# Designing a minibinder against GrpE

A largely helical protein surface poses an awkward chemical problem. A binder has to find apolar side chains to bury along it, while leaving the polar and charged groups among them either paired or in water. The target here was GrpE from Bacillota, the nucleotide exchange factor of the chaperone DnaK.

Target sequence, possibly a single domain: MNKETQPVEELEELNEEAGCQEANGDCQCETESEVIDETVELKQQIQDLKDQLLRNAAELENFKRRMNEERVREAKYRSQAVITNIIPAIDNFERALSSTVEDENTKTFLTGFKMIHTQLLEALKQEGVEVIKAEGVAFDPTVHQAVMQEAVEGVESGMVLQELQKGYKLKDRVIRPSMVKVSE

Starting minibinder, 69 residues: SSDFAELLPYFKEFVRPVIKLAADKGEDPNEFADEIAKRLMAGASPEQREAIREVFEEVLAENEEEEAQ

All structures and binding outcomes below were computed, and none was checked by experiment. Each variant was made from the best design so far, called the reference, and compared with it. The first reference was the starting design, which had no reliable placement on the target.

## 1. Asp3→Glu + Leu40→Ala

The Asp3→Glu + Leu40→Ala variant was predicted to associate with the target about as readily as the reference. It lengthened an acid in the binder's helix 1 and trimmed an apolar side chain in helix 2. Neither design had a dependable pose from which to read contacts, and the reference stayed.

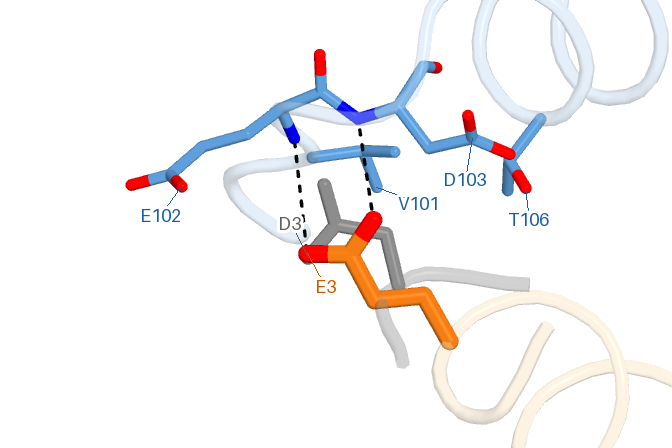
Asp3→Glu near target Val101, Glu102, Asp103 and Thr106, with the old side chain gray, the new one orange and target residues blue. Dashes in these pictures mark polar contacts in a single prediction; some don't hold up in repeat predictions, and the text doesn't count them.

## 2. Asp3→Ile + Leu40→Phe + Ile52→Val

The prediction was that this variant may well bind less tightly than the reference. It removed a charge from helix 1, added bulk to helix 2 and shortened a side chain in helix 3. With placement still uncertain, contacts could not explain the decline. The replacements were dropped.

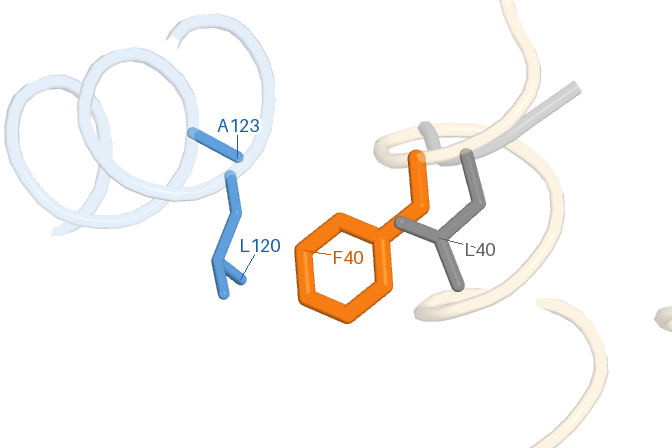
Leu40→Phe near target Leu120 and Ala123, with the old binder superimposed on the new pose.

## 3. Asp24→Phe

The Asp24→Phe variant was predicted to bind better. The binder now had a credible pose, with Phe24 of helix 1 lying against target Arg78, Ser79 and Val82. Aspartate is costly to strip of water, whereas an aromatic ring can cover a valine and the aliphatic stem of an arginine, which probably anchored this end of the helix. This single replacement was carried forward.

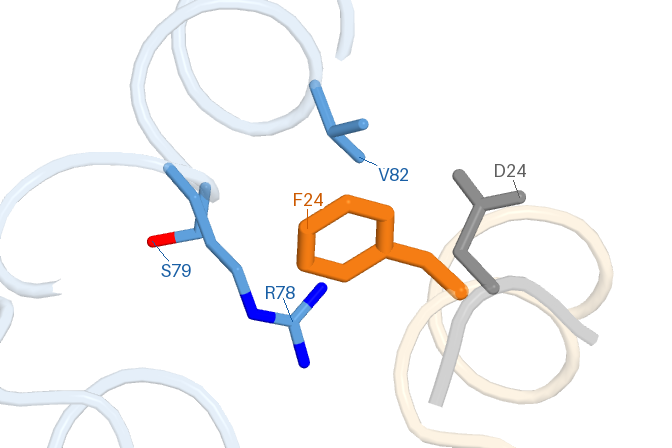
Asp24→Phe beside target Arg78, Ser79 and Val82, with the old binder superimposed on the new pose.

## 4. Glu13→Lys

Modelled association was about as favorable with Glu13→Lys as with the reference. Both side chains only grazed target Ala89 from helix 1, so the reversed charge apparently had little to act on. Glu13 stayed.

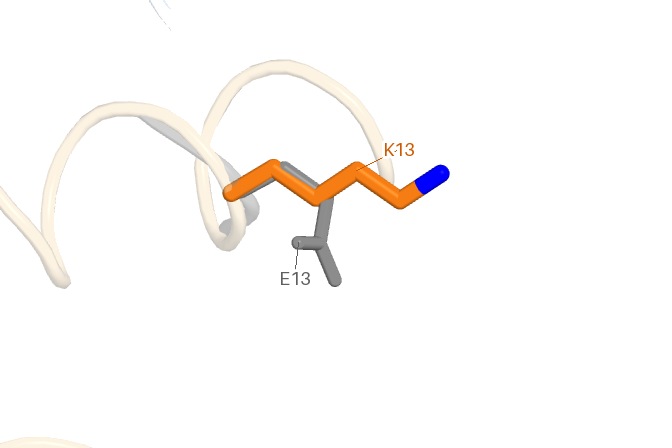
Glu13→Lys, with no target residue near enough to be drawn.

## 5. Phe24→Lys + Arg39→Met + Leu40→Phe

This variant was expected to bind far less tightly, and it lost its reliable pose. In the reference, Phe24 had covered target Arg78, Ser79 and Val82. On helix 2, Arg39 had brushed target Gln119, and Leu40 had rested on target Gly112, Phe113 and Ile116. Putting lysine beside an arginine plausibly undid the anchor, although the larger residue at 40 could also have crowded the interface. Nothing was kept.

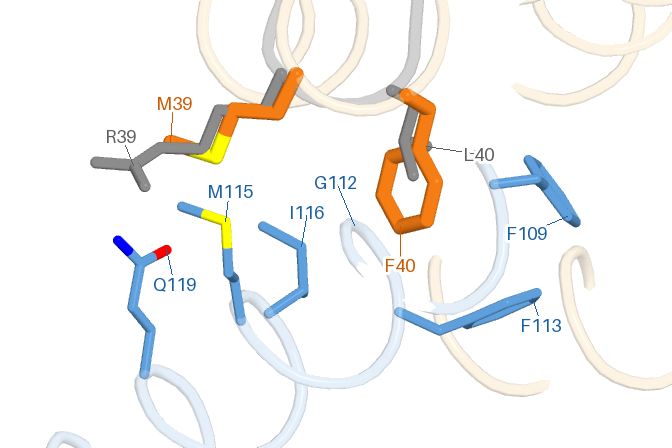
Leu40→Phe and Arg39→Met near target Phe109, Gly112, Phe113, Met115, Ile116 and Gln119.

## 6. Asp3→Glu + Glu13→Asp + Glu35→Arg

Predicted binding improved with this variant. Like Asp3, Glu3 lay against target Val101 and hydrogen-bonded to the backbone of the Glu102–Asp103 loop segment. However, it lost contact with target Thr106 and came near the like charge of Glu102. Position 13 still only skimmed target Ala89, and position 35 had no persistent partner before or after. The contacts did not account for the gain, but all three replacements entered the reference.

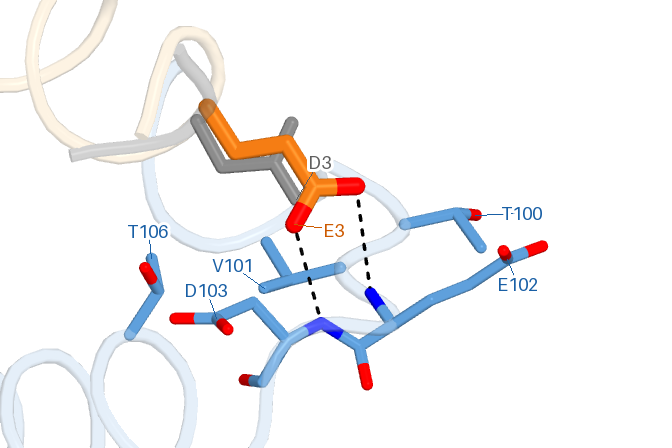
Asp3→Glu beside target Thr100, Val101, Glu102, Asp103 and Thr106.

## 7. Val18→Phe + Lys25→Arg

The Val18→Phe + Lys25→Arg variant was predicted to associate much more readily than the reference. On helix 1, Val18 had reached only target Leu120, while Phe18 extended to Ile86 and Leu124 as well. Lys25 had been in faint contact with target Ala123, Gln126 and Glu127, whereas Arg25 settled against Glu127 in a salt bridge.

Fuller apolar burial and a paired charge could both have helped, and their shares were not separated. Elsewhere, binder Leu7 gained target Ala96 and Phe113, and Phe4 gained a backbone hydrogen bond to target Thr106, while binder Phe11, Phe14 and Pro17 each gave up some packing. Both replacements were carried forward.

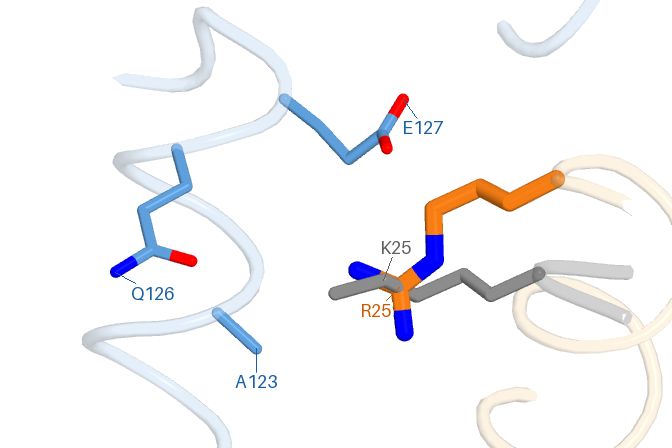
Lys25→Arg beside target Ala123, Gln126 and Glu127.

## 8. Phe11→Ile + Leu21→Val

This variant was expected to hold the target far less tightly. Phe11 had lain against target Phe93 and Phe113, but Ile11 exchanged Phe93 for Phe109. Leu21 had covered target Val82 and Ile86, while Val21 made no lasting contact. Binder Glu3 and Phe4 also lost their hold on target Thr106. The smaller, β-branched side chains probably left helix 1 poorly seated, and neither was kept.

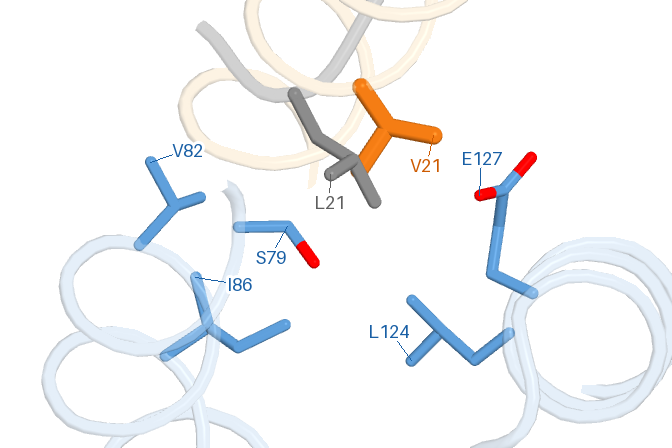
Leu21→Val near target Ser79, Val82, Ile86, Leu124 and Glu127.

## 9. Phe11→Asn + Phe32→Leu

The Phe11→Asn + Phe32→Leu variant was predicted to bind far worse, and it could no longer be placed reliably. Phe11 had met target Phe93 and Phe113, and Phe32 on helix 2 had met target Leu120. A small amide is a poor substitute for a ring among aromatic neighbors, though the loss of bulk at 32 may have contributed. The reference stood.

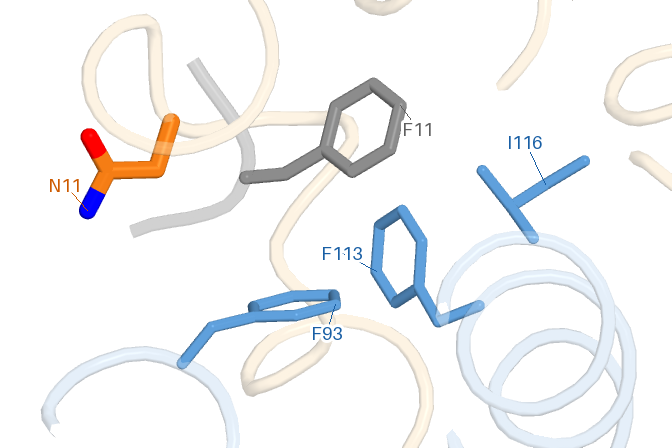
Phe11→Asn near target Phe93, Phe113 and Ile116, with the variant superimposed on the earlier design's pose.

## 10. Glu3→Ile + Phe14→Ala

Modelled association was much poorer for this variant, which had no trustworthy pose. Glu3 had touched target Val101, Asp103 and Thr106 and hydrogen-bonded to the loop backbone, something an isoleucine side chain cannot do. Phe14 had been set among target Ile90, Phe93, His117 and Leu120, where alanine would likely leave a gap. Either loss could have been decisive, and both replacements were discarded.

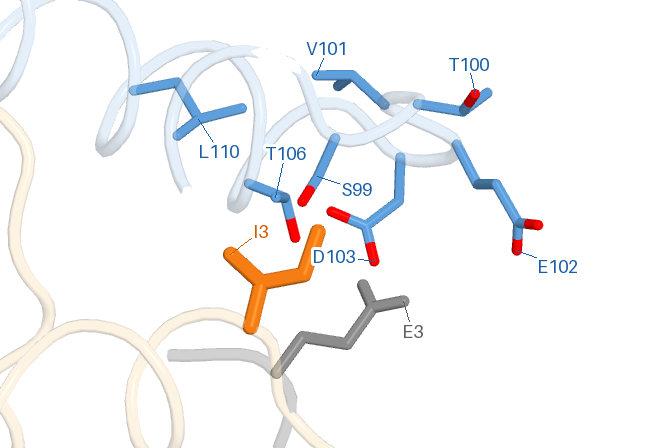
Glu3→Ile near target Ser99 through Asp103, Thr106 and Leu110.

## 11. Phe11→Leu + Ile36→Leu + Arg39→Ala

By prediction, this variant may well bind less tightly than the reference. Leu11, like Ile11 earlier, kept target Phe113 but traded Phe93 for Phe109. On helix 2, Leu36 preserved the isoleucine's contact with target Ile116. Ala39 gave up both the arginine's packing on Ile116 and its hydrogen bond to target Gln119. Binder Phe14 and Phe18 picked up Ile116, but this apparently did not offset the losses. The reference was unchanged.

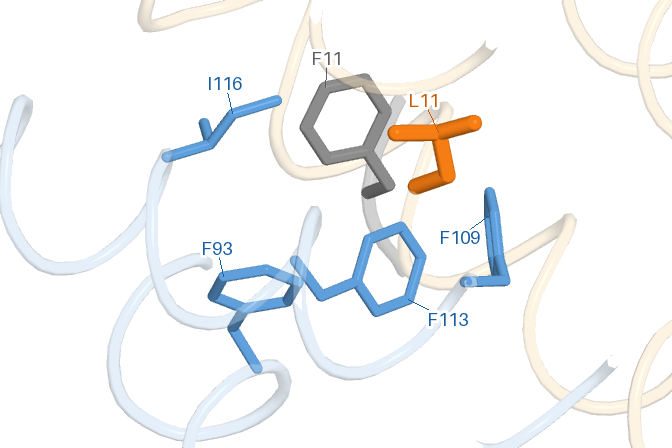
Phe11→Leu near target Phe93, Phe109, Phe113 and Ile116.

## 12. Tyr10→Ser + Leu21→Val + Arg39→Phe

Predicted binding was far worse for this variant. Tyr10 on helix 1 had covered target Asn92, Phe93 and Ala96, whereas serine made only glancing contacts. Val21 touched target Leu120 instead of Val82 and Ile86. Phe39 lay on target Gly112, Met115 and Ile116 but could not hydrogen-bond to Gln119. Binder Leu7 and Phe11 also lost target Ala96 and Phe93, respectively, suggesting that helix 1 had slipped. None of the replacements was retained.

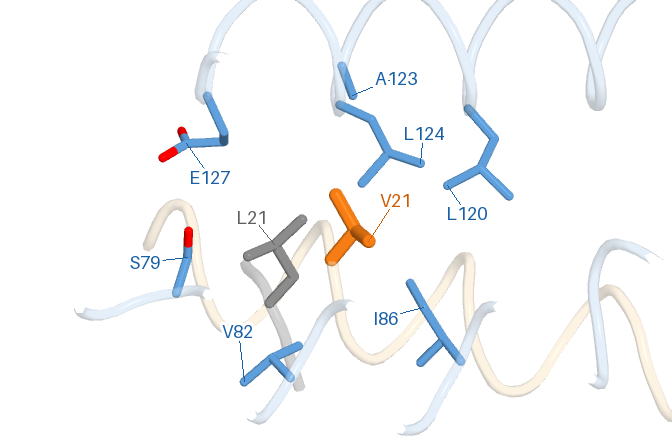
Leu21→Val near target Ser79, Val82, Ile86, Leu120, Ala123, Leu124 and Glu127.

## 13. Pro17→Ala + Ile36→Leu + Ser45→Pro

This variant was predicted to associate more readily than the reference. Ala17 kept the proline's contact with target Ile86, and Leu36 again stayed on target Ile116. In a binder loop, Pro45 met target Asn105, where serine had lacked a steady partner. Binder Phe18 shifted from target Ile86 and Leu124 toward Gln119, keeping Leu120, while Leu21 took up Leu124.

Removing a proline from helix 1 restores a backbone hydrogen-bond donor, and adding one to a loop can stiffen it. Either may have helped, but no replacement was isolated, and Leu36 had also appeared in a poorer variant. All three were carried forward.

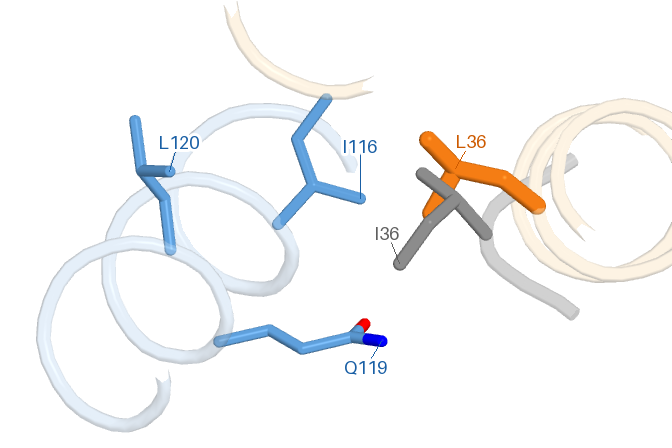
Ile36→Leu beside target Ile116, Gln119 and Leu120.

## 14. Phe4→Tyr + Gly43→Val + Ile52→Trp

This variant was expected to bind less tightly than the reference. Tyr4 on helix 1 kept the contact with target Phe109. Val43 on helix 2 grazed target Thr108, as glycine had, and also Gly112. Trp52 on helix 3 kept target Phe109 and added Phe113. Contacts grew, so they did not explain the decline, though crowding was a possibility. The replacements were dropped.

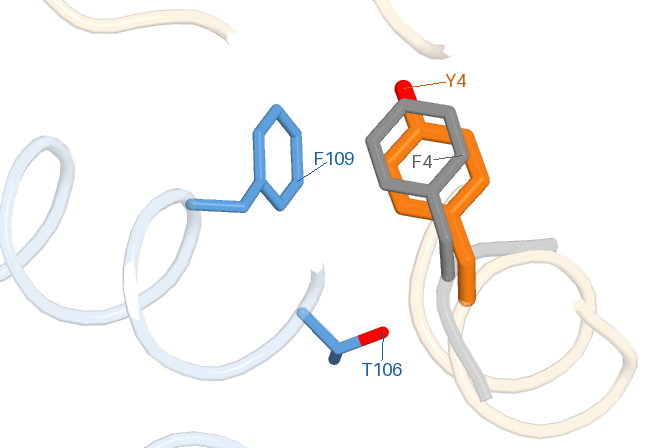
Phe4→Tyr beside target Thr106 and Phe109.

## 15. Tyr10→Val + Ala17→Ile + Phe24→Gln

The variant was predicted to bind far worse, and its pose became unreliable. Tyr10 had rested on target Asn92 and Ala96, Ala17 on target Ile86, and Phe24 on target Arg78, Ser79 and Val82. Losing the ring at 24 fitted the earlier results with aspartate and lysine, but losing Tyr10 or enlarging position 17 could also have mattered. The reference stayed.

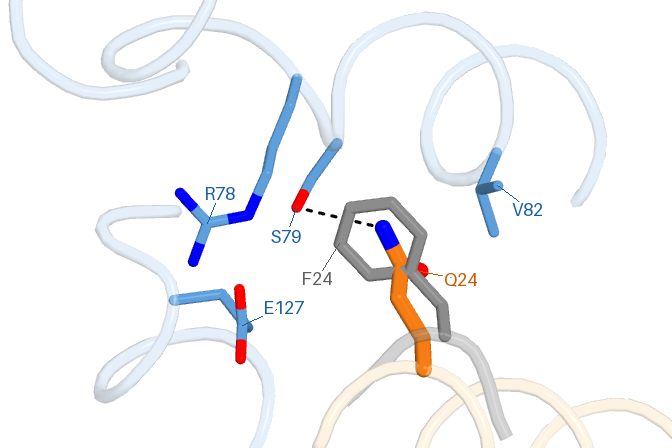
Phe24→Gln near target Arg78, Ser79, Val82 and Glu127.

## The resulting design

The best design overall was variant 13, which had a confidently modelled interface and was predicted to bind far better than the start. It carried Asp3→Glu + Glu13→Asp + Pro17→Ala + Val18→Phe + Asp24→Phe + Lys25→Arg + Glu35→Arg + Ile36→Leu + Ser45→Pro.

Final sequence: SSEFAELLPYFKDFVRAFIKLAAFRGEDPNEFADRLAKRLMAGAPPEQREAIREVFEEVLAENEEEEAQ

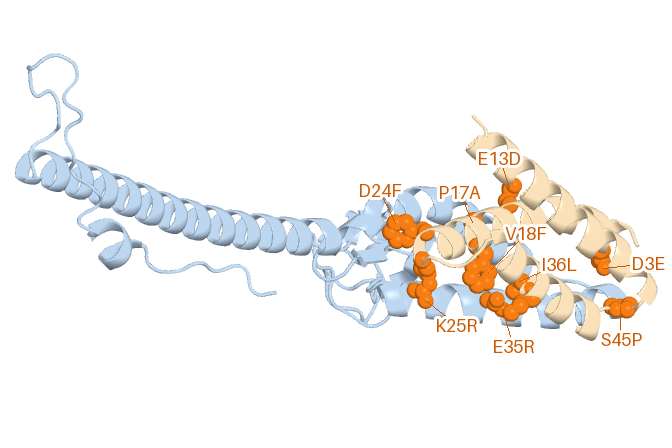
The final complex, with the target pale blue, the binder pale orange and side chains that differ from the start as orange spheres.

## What GrpE wants from a binder

The predictions favored a long binder helix presenting large apolar side chains to the target's helices. The clearest case was Phe24 over target Arg78, Ser79 and Val82, the only gain traced to a single replacement. Along the same helix, they favored rings at 10, 11, 14 and 18, covering target Asn92, Phe93, Ala96, Phe113, Ile116 and Leu120, and a leucine at 21 reaching target Ile86 and Leu124. In support, binder Leu36 and Leu40 covered target Ile116, while Phe4 and Ile52 met target Phe109.

At the margins, the models favored polar partners: an acid at binder position 3 for the backbone of target Glu102 and Asp103, Arg25 for target Glu127, and Arg39 for target Gln119. Charge at position 13 seemed to matter little.

The predictions argued against polar residues at 24, smaller side chains at 10, 11, 14 or 21, and removal of those polar partners. Extra bulk at 40, 43 or 52 also appeared only in poorer variants. Most of these cautions came from combined replacements, so they were less certain for any one position than the preference for Phe24.